# A nanobody against ribosomal protein uL24

A loop proline, offering a rigid ring to pack against and a backbone carbonyl for hydrogen bonding, was the most distinctive residue of this site on the large ribosomal subunit protein uL24. Every structure and binding outcome described here was computed, and none was measured.

Target sequence: MRKIKKGDIVEVLTGKDKGRQGKVLKVFPEASHIIVEGVNFQKKHYRARRAGEQSQIITREGPIHISNVKLVCPKCGQPTKVGFRIVGERKLRYCKKCQELLDE

Starting nanobody: QVQLVESGGGLVQAGGSLTLSCVASGRTFSVKSMGWFRQAPGKEREFVAAISLSSGSTNYADSVKGRFTISRDDAKNTVYLQMNSLKPEETAVYYCAASTQGYRSRVPLYYDYWGQGTQVTVSS

Predicted starting complex, target first:
């Protein structure tokens, strides 16, 4: 069960982007990493593979570990830790600050 | 892929009523919730109300509870905001917003699509 899902808004807790909020674009469950829009920009080099082509440098968001973010609760708007609650036969996320369920 | 068009704004006296409409078009099957935000000059965009298109459940800002009602007409792909007992401080541009994530969120970043806004002016 994942605490952070694609489409969530998160706030960065540490590093050069501390305090920045952004949408989770991709989740890497095995590495506990995420890509967050507007966060952790890195330069990537794409080398030319043919004569006459130029190598490219592009900037895009790199991965950040999920321990370095908090969910921005869609209900109360505050950065929060995520809990899990059993509702019927389903295990659903909830906001630890306002106690609202985050999944349907 | 989704376009939102607001209408129904205008000038109204304090204590009066006004109904805003938001018509969604395009790939509307992907939209799971819709909401209304407002922004007065020099202020941050403020949550007003939101509705889930699957359940019909609503969420309101405390400042408008009991006076504003959000509703929907699925046949017309339209969401309405009925505003009663309007106050001068509610003068703002009102924006319709839509989300593919199903949240009835007070956080603007959760909304994927936005309309251009409709002006509401409440005179004393």
């Amino acid at each position: 069960m994942r605490k952070i899902k694609k489409g969530d808004i998160v706030e960065v807790l540490t590093g050069k982007d501390k305090g920045r909020q952004g949408k989770v674009l991709k989740v890497f469950p095995e590495a506990s990493h995420i890509i967050v829009e507007g966060v952790n920009f890195q330069k990537k080099h794409y080398r030319a593979r043919r004569a006459g082509e130029q190598s490219q440098i592009i900037t895009r968001e790199g991965p950040i570990h999920i321990s370095n973010v908090k969910l921005v609760c869609p209900k109360c708007g505050q950065p929060t830790k995520v809990g899990f609650r059993i509702v019927g036969e389903r295990k659903l996320r909830y906001c630890k600050k306002c106690q609202e369920l985050l999944d349907e | 892929q989704v376009q939102l068009v607001e209408s129904g704004g205008g000038l109204v006296q304090a204590g009066g009523s006004l109904t805003l409409s938001c018509v969604a078009s395009g790939r509307t099957f992907s939209v799971k919730s819709m909401g209304w935000f407002r922004q007065a000059p020099g202020k941050e965009r403020e949550f007003v109300a939101a509705i889930s298109l699957s359940s019909g459940s609503t969420n309101y800002a405390d400042s408008v509870k009991g006076r504003f009602t959000i509703s929907r007409d699925d046949a017309k792909n339209t969401v309405y905001l009925q505003m009663n007992s309007l106050k001068p401080e509610e003068t703002a541009v009102y924006y319709c917003a839509a989300s593919t994530q199903g949240y009835r969120s007070r956080v603007p970043l959760y909304y994927d699509y936005w309309g251009q806004g409709t002006q509401v002016t409440v005179s004393s």

Residues are numbered sequentially along each chain, not by an antibody scheme. The proline was target Pro74, flanked by Lys75 and lying near strands that carried Asp8, Ile9, Lys23 and Val72. The starting nanobody, which served as the first lead, met this surface with its CDR3 loop.

## The strands and the Pro74 loop

The first variant combined L109S and D112S and was predicted to bind more weakly than the starting design. Binder Ser109 still rested on target Ile9, as leucine had, but Ser112 could not reproduce the salt bridge from Asp112 to target Lys23. Losing that charge pair was a plausible cost, although the two mutations were not separated.

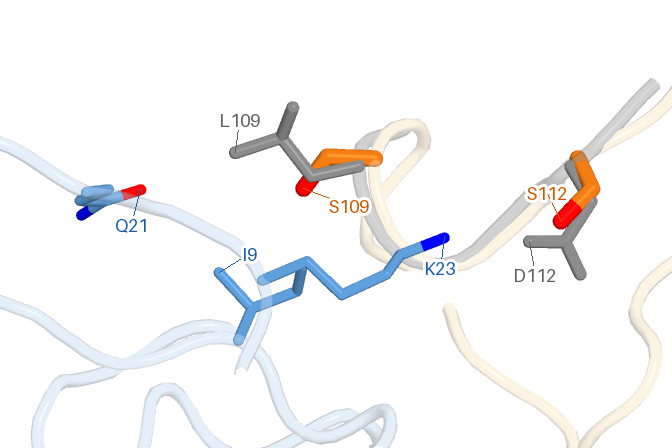
L109S and D112S beside target Ile9, Gln21 and Lys23, with old side chains in gray, new ones in orange and target residues in blue. Only one of the repeated predictions is pictured each time, with dashes for its possible hydrogen bonds; a bond that most other predictions lack is treated as absent in the text.

Q101V with R106K gave tighter predicted binding. Binder Gln101 had only grazed target Lys6 and Gly7, whereas valine settled against Gly7, where the lack of a side chain can leave room for a small nonpolar group. Binder Lys106 kept the main-chain hydrogen bond with target Pro74 but gave up arginine's packing against Lys75 and Cys76 and its bond to the Lys75 backbone. Neither mutation could be credited alone, and both were carried forward as the current lead.

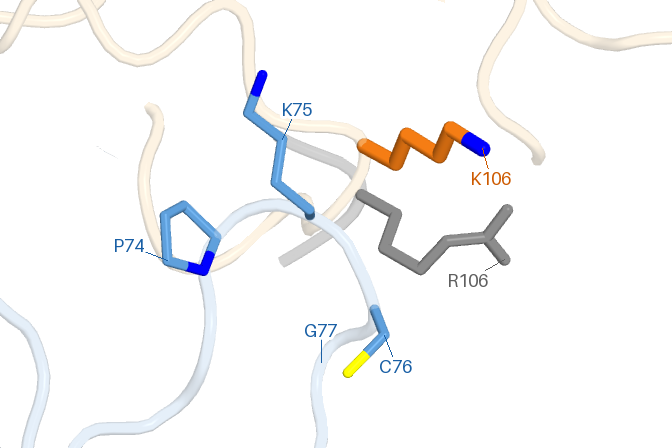
R106K beside target Pro74, Lys75, Cys76 and Gly77.

A variant carrying T100E and Y110L was predicted to bind far more weakly than the current lead. Binder Thr100 had scarcely reached target Lys23, but Tyr110 had lain against target Asp8, Ile9 and Pro74 while hydrogen bonding to the backbones of Ile9 and Val72. The variant could not be placed reliably on the target, so its new contacts were unknown.

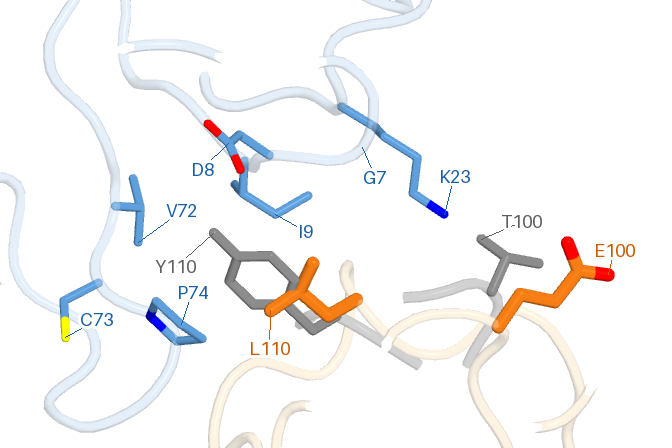
Y110L and T100E with target Asp8, Ile9, Lys23, Val72 and Pro74.

Y110M, made alone, weakened predicted binding greatly and left no dependable model of the complex. Methionine is hydrophobic but has neither a flat ring nor a hydroxyl, which suggested that nonpolar bulk could not stand in for tyrosine's packing and backbone bonds.

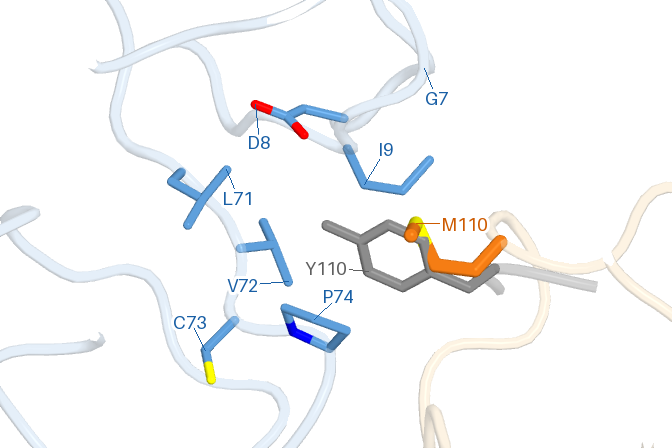
Y110M among target Asp8, Ile9, Val72 and Pro74.

With L109D and Y110V together, the nanobody was expected to bind much more weakly. No trustworthy arrangement emerged. Aspartate put a charge where leucine had met the hydrophobic target Ile9, and valine removed the tyrosine's ring and hydroxyl, so either could have contributed.

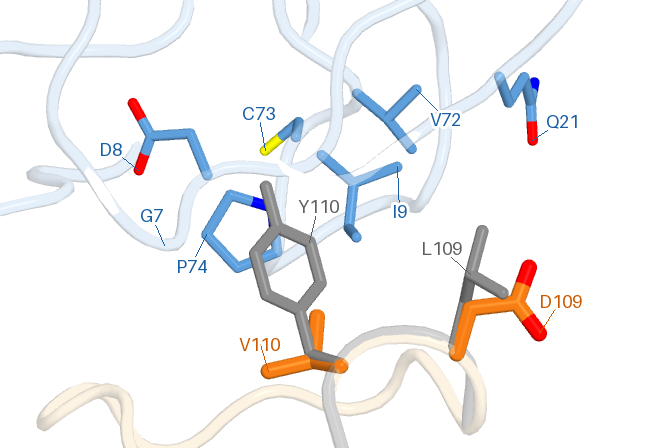
Y110V and L109D, laid onto the earlier design's pose, near target Asp8, Ile9, Gln21 and Pro74.

## Around target Lys75 and Glu104

R104W was predicted to bind more tightly. Binder Arg104 had formed a salt bridge with target Glu104, but it also sat close to the positive charge of target Lys75. Tryptophan instead packed against Lys75, and its backbone hydrogen bonded to target Lys75 and Glu104. Elsewhere, binder Ser57 gained a bond to target Glu104, and binder Tyr103 gained packing there while losing its bond to target Arg93. Replacing repulsion with a broad ring along the lysine probably helped. This variant became the current lead.

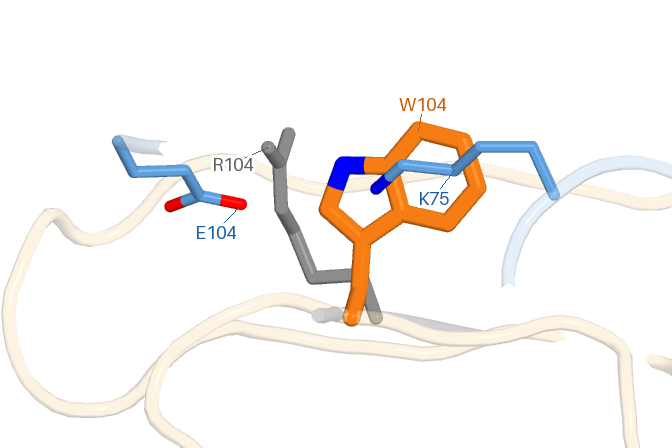
R104W beside target Lys75 and Glu104.

Changing the same position again, W104I, made predicted binding far weaker. Isoleucine hardly reached target Lys75, the backbone bonds of Trp104 disappeared, and binder Ser57 let go of target Glu104. Since isoleucine is also uncharged, tryptophan's advantage seemed to involve its size and shape as well as its neutrality.

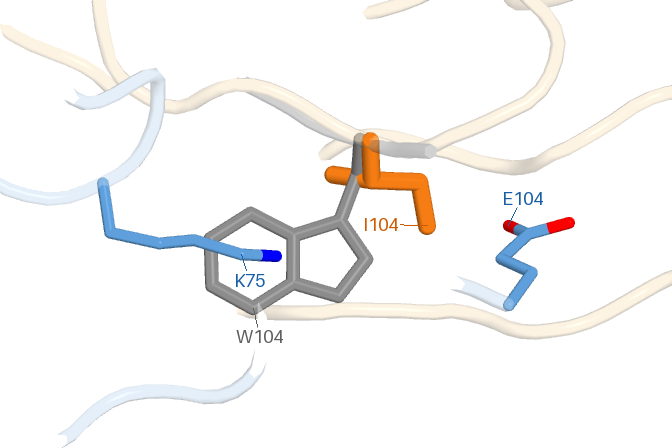
W104I beside target Lys75 and Glu104.

## Either side of Pro74

The Y110W variant was predicted to bind much more weakly than the current lead. Tryptophan kept the contact with target Pro74 but lost those with Asp8, Ile9 and Val72. Binder Val101 left target Gly7, binder Tyr103 traded its bond to target Asp8 for contacts with target Leu102, and binder Ser54 replaced Ser57 at target Glu104. The larger ring apparently could not take tyrosine's place without rearranging the interface.

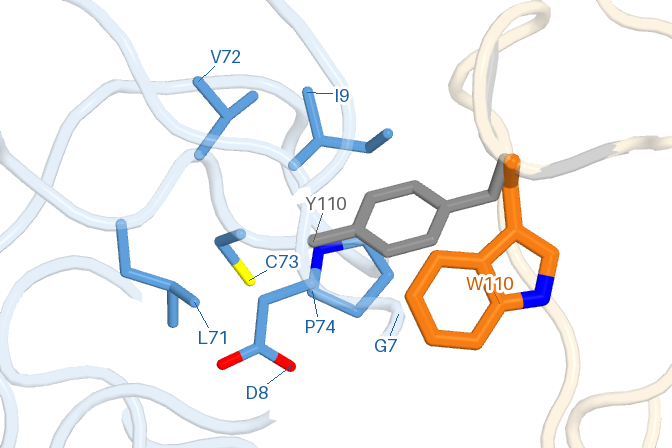
Y110W among target Gly7, Asp8, Ile9, Val72 and Pro74.

G102L brought a large drop in predicted binding. Binder Gly102 had only brushed target Glu104. Leucine added packing against target Pro74, and binder Lys106 now met target Lys75, but the CDR2 residues Ser52, Ser55 and Ser57 lost their hydrogen bonds to target Glu104. Making room for a side chain may have pulled that glutamate and CDR2 apart.

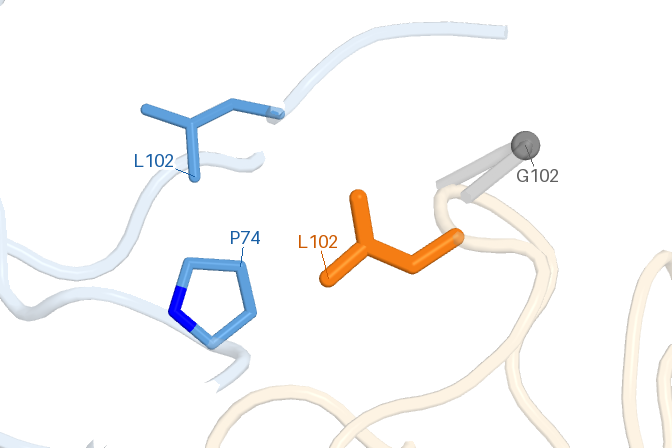
G102L with target Pro74 and Leu102.

For Y110D, the prediction was far weaker binding, with no reliable placement of the nanobody. Aspartate was probably too short to reproduce tyrosine's contacts, and it would have brought a negative charge near target Asp8.

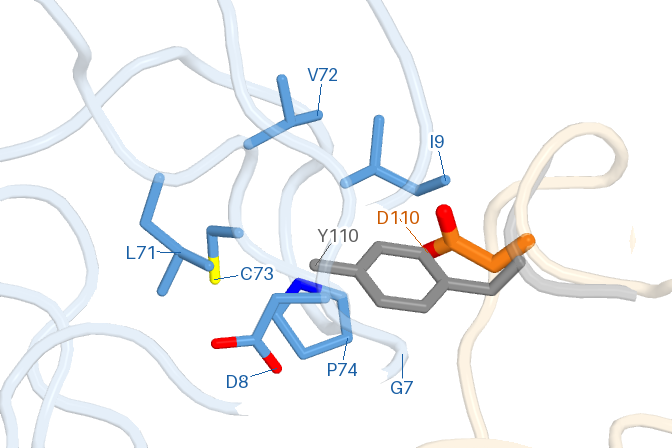
Y110D, laid onto the earlier design's pose, among target Asp8, Ile9, Val72 and Pro74.

G102I was predicted to bind more weakly. Like glycine, isoleucine made only glancing contact with target Glu104, while binder Ser57 lost its bond to that residue. The penalty was smaller than with leucine, but both results suggested that bulk here disturbed the CDR2 contacts.

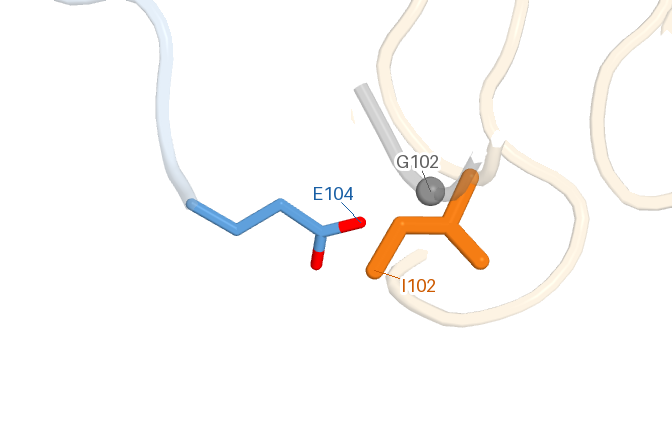
G102I near target Glu104.

Pairing S105G with L109F left the nanobody binding much more weakly in the prediction, and its position on the target was uncertain. Binder Ser105 had touched target Pro74 and bonded to its backbone, and binder Leu109 had rested on target Ile9. Glycine removed the hydroxyl and may have loosened the loop, while phenylalanine may have crowded Ile9. Their effects could not be told apart.

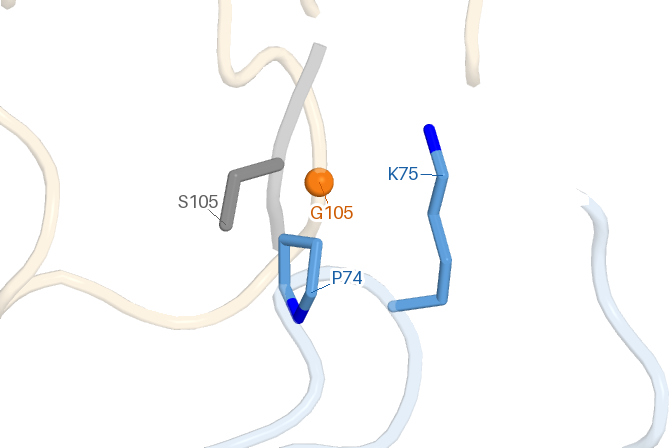
S105G, laid onto the earlier design's pose, beside target Pro74 and Lys75.

Y110L, this time without T100E, was predicted to bind far more weakly. Again no credible complex was obtained. Leucine in place of the tyrosine was therefore enough for a large loss, presumably because it could supply neither the aromatic packing nor the bonds to the target backbone.

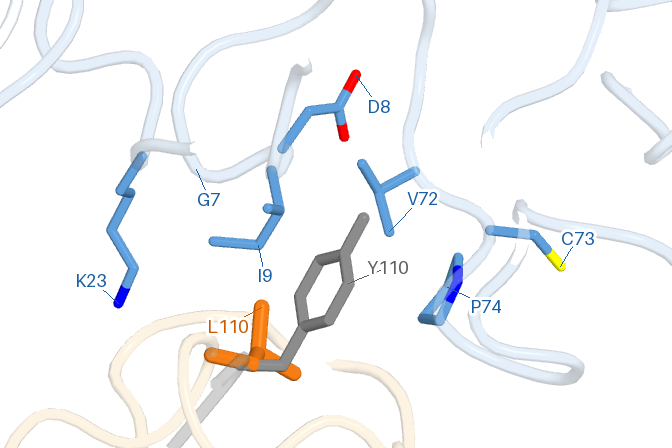
Y110L among target Asp8, Ile9, Val72 and Pro74.

## The Pro74 loop and its charged neighbors

V107Y weakened predicted binding sharply. Binder Val107 had simply leaned on target Pro74, whereas tyrosine spread across Pro74, Lys75, Cys76 and Gly77 and bonded to the backbones of Cys76 and Gly77. These contacts did not explain the result, a reminder that a fuller-looking interface need not be a more favorable one.

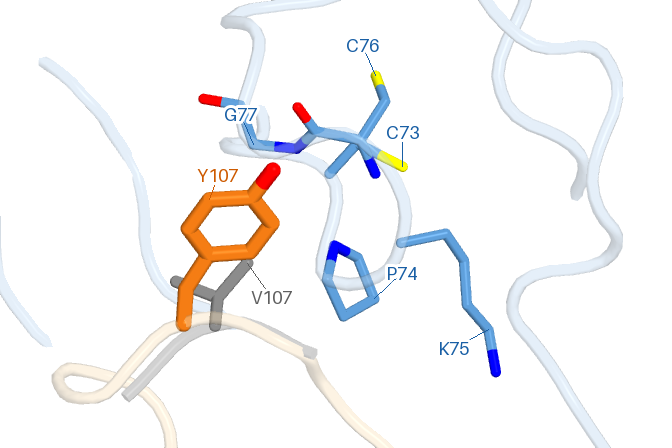
V107Y beside target Pro74, Lys75, Cys76 and Gly77.

The variant with Y103T and Y110F was expected to bind more weakly than the current lead. Binder Tyr103 had bonded to target Asp8 and packed against target Pro74 and Glu104. Threonine kept the Glu104 packing and bonded to Lys75 and Glu104 instead, while binder Trp104 lost its backbone bond to Lys75. Binder Phe110 stayed on target Pro74 and gained a backbone bond to target Lys23, but lost tyrosine's contacts with Asp8, Ile9 and Val72. This was the mildest loss among the position 110 variants, perhaps because the ring's shape survived, though the second mutation clouded the comparison.

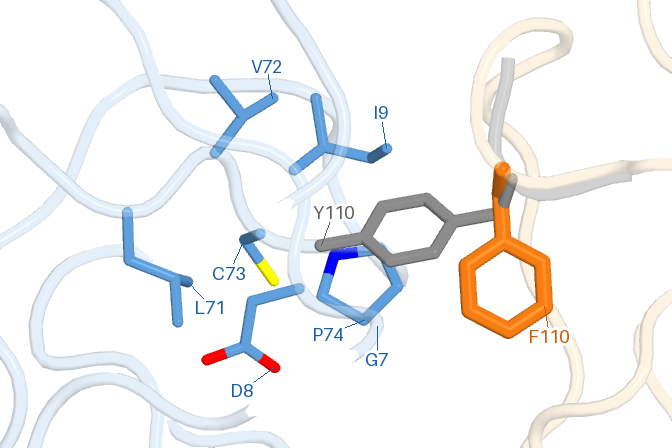
Y110F among target Asp8, Ile9, Val72 and Pro74.

Y103E led to weaker predicted binding. Glutamate formed a salt bridge with target Lys75 but lay near the like charge of target Glu104, and it lacked tyrosine's contacts with Asp8 and Pro74. Binder Lys106 gained packing against Lys75, while the CDR2 serines lost their bonds to Glu104. The new charge pair apparently did not repay these losses.

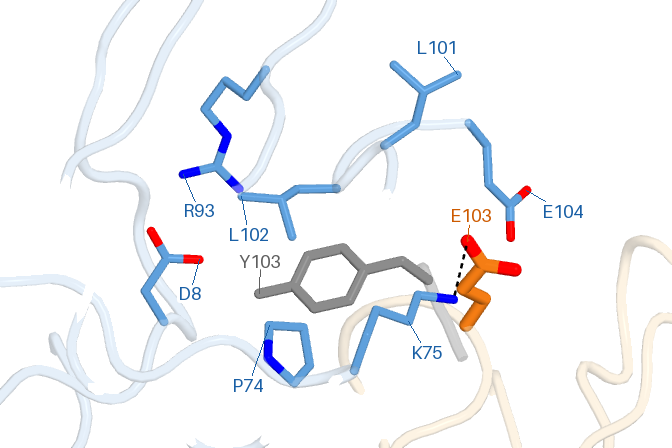
Y103E with target Asp8, Pro74, Lys75 and Glu104.

With the opposite charge, Y103K was predicted to bind far more weakly. Lysine packed against target Lys75 and Glu104 and bonded to the backbone of target Leu101, but it placed a positive charge beside Lys75. Binder Trp104 lost its backbone bond to Lys75, and binder Ser54 replaced Ser57 at target Glu104. Every replacement for Tyr103 had abandoned target Asp8 and Pro74, suggesting that the neutral tyrosine's reach to those residues mattered.

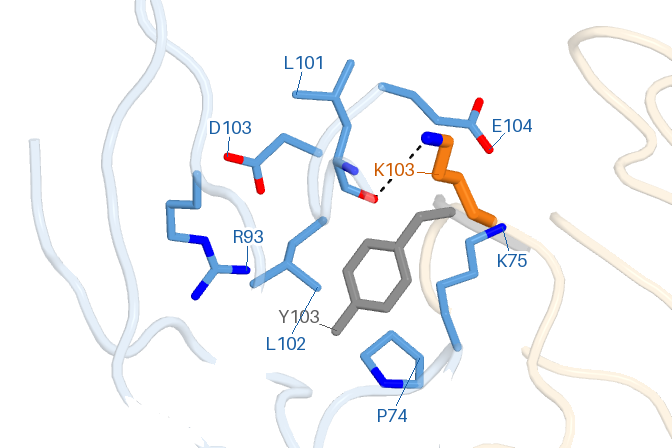
Y103K with target Pro74, Lys75, Leu101 and Glu104.

## The whole interface

The best design overall carried Q101V, R104W and R106K, and it was predicted to bind far more tightly than the starting nanobody, with a confidently modelled interface.

Final nanobody: QVQLVESGGGLVQAGGSLTLSCVASGRTFSVKSMGWFRQAPGKEREFVAAISLSSGSTNYADSVKGRFTISRDDAKNTVYLQMNSLKPEETAVYYCAASTVGYWSKVPLYYDYWGQGTQVTVSS

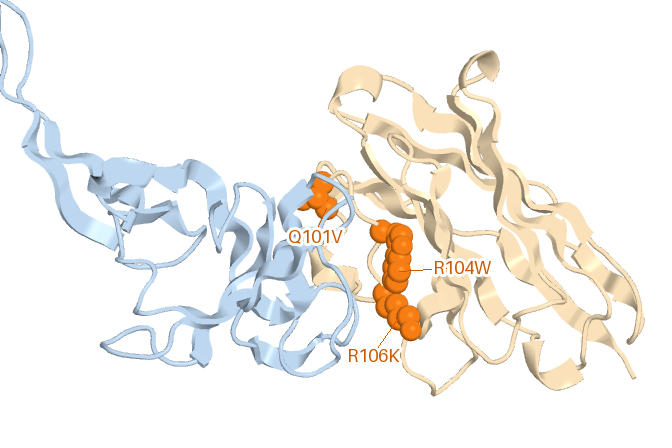
The final complex, with the target in pale blue, the binder in pale orange and the side chains changed by Q101V, R104W and R106K as orange spheres.

The predictions favored a binder that surrounded target Pro74 and hydrogen bonded to the nearby backbone. The clearest preference was for tyrosine at binder position 110, with its ring against target Asp8, Ile9 and Pro74 and its hydroxyl available to the backbone. They also favored tyrosine at 103 to reach target Asp8, a large neutral aromatic at 104 against target Lys75, glycine at 102 and a compact valine at 107. The CDR2 serines held target Glu104 in the best model.

Support for binder Val101, Ser105, Lys106, Leu109 and Asp112, the salt-bridge partner of target Lys23, came only from paired mutations and was less certain. The predictions disfavored every tested replacement of Tyr110, either charge at 103, arginine or isoleucine in place of Trp104, and extra bulk at 102 or 107, even when it added contacts.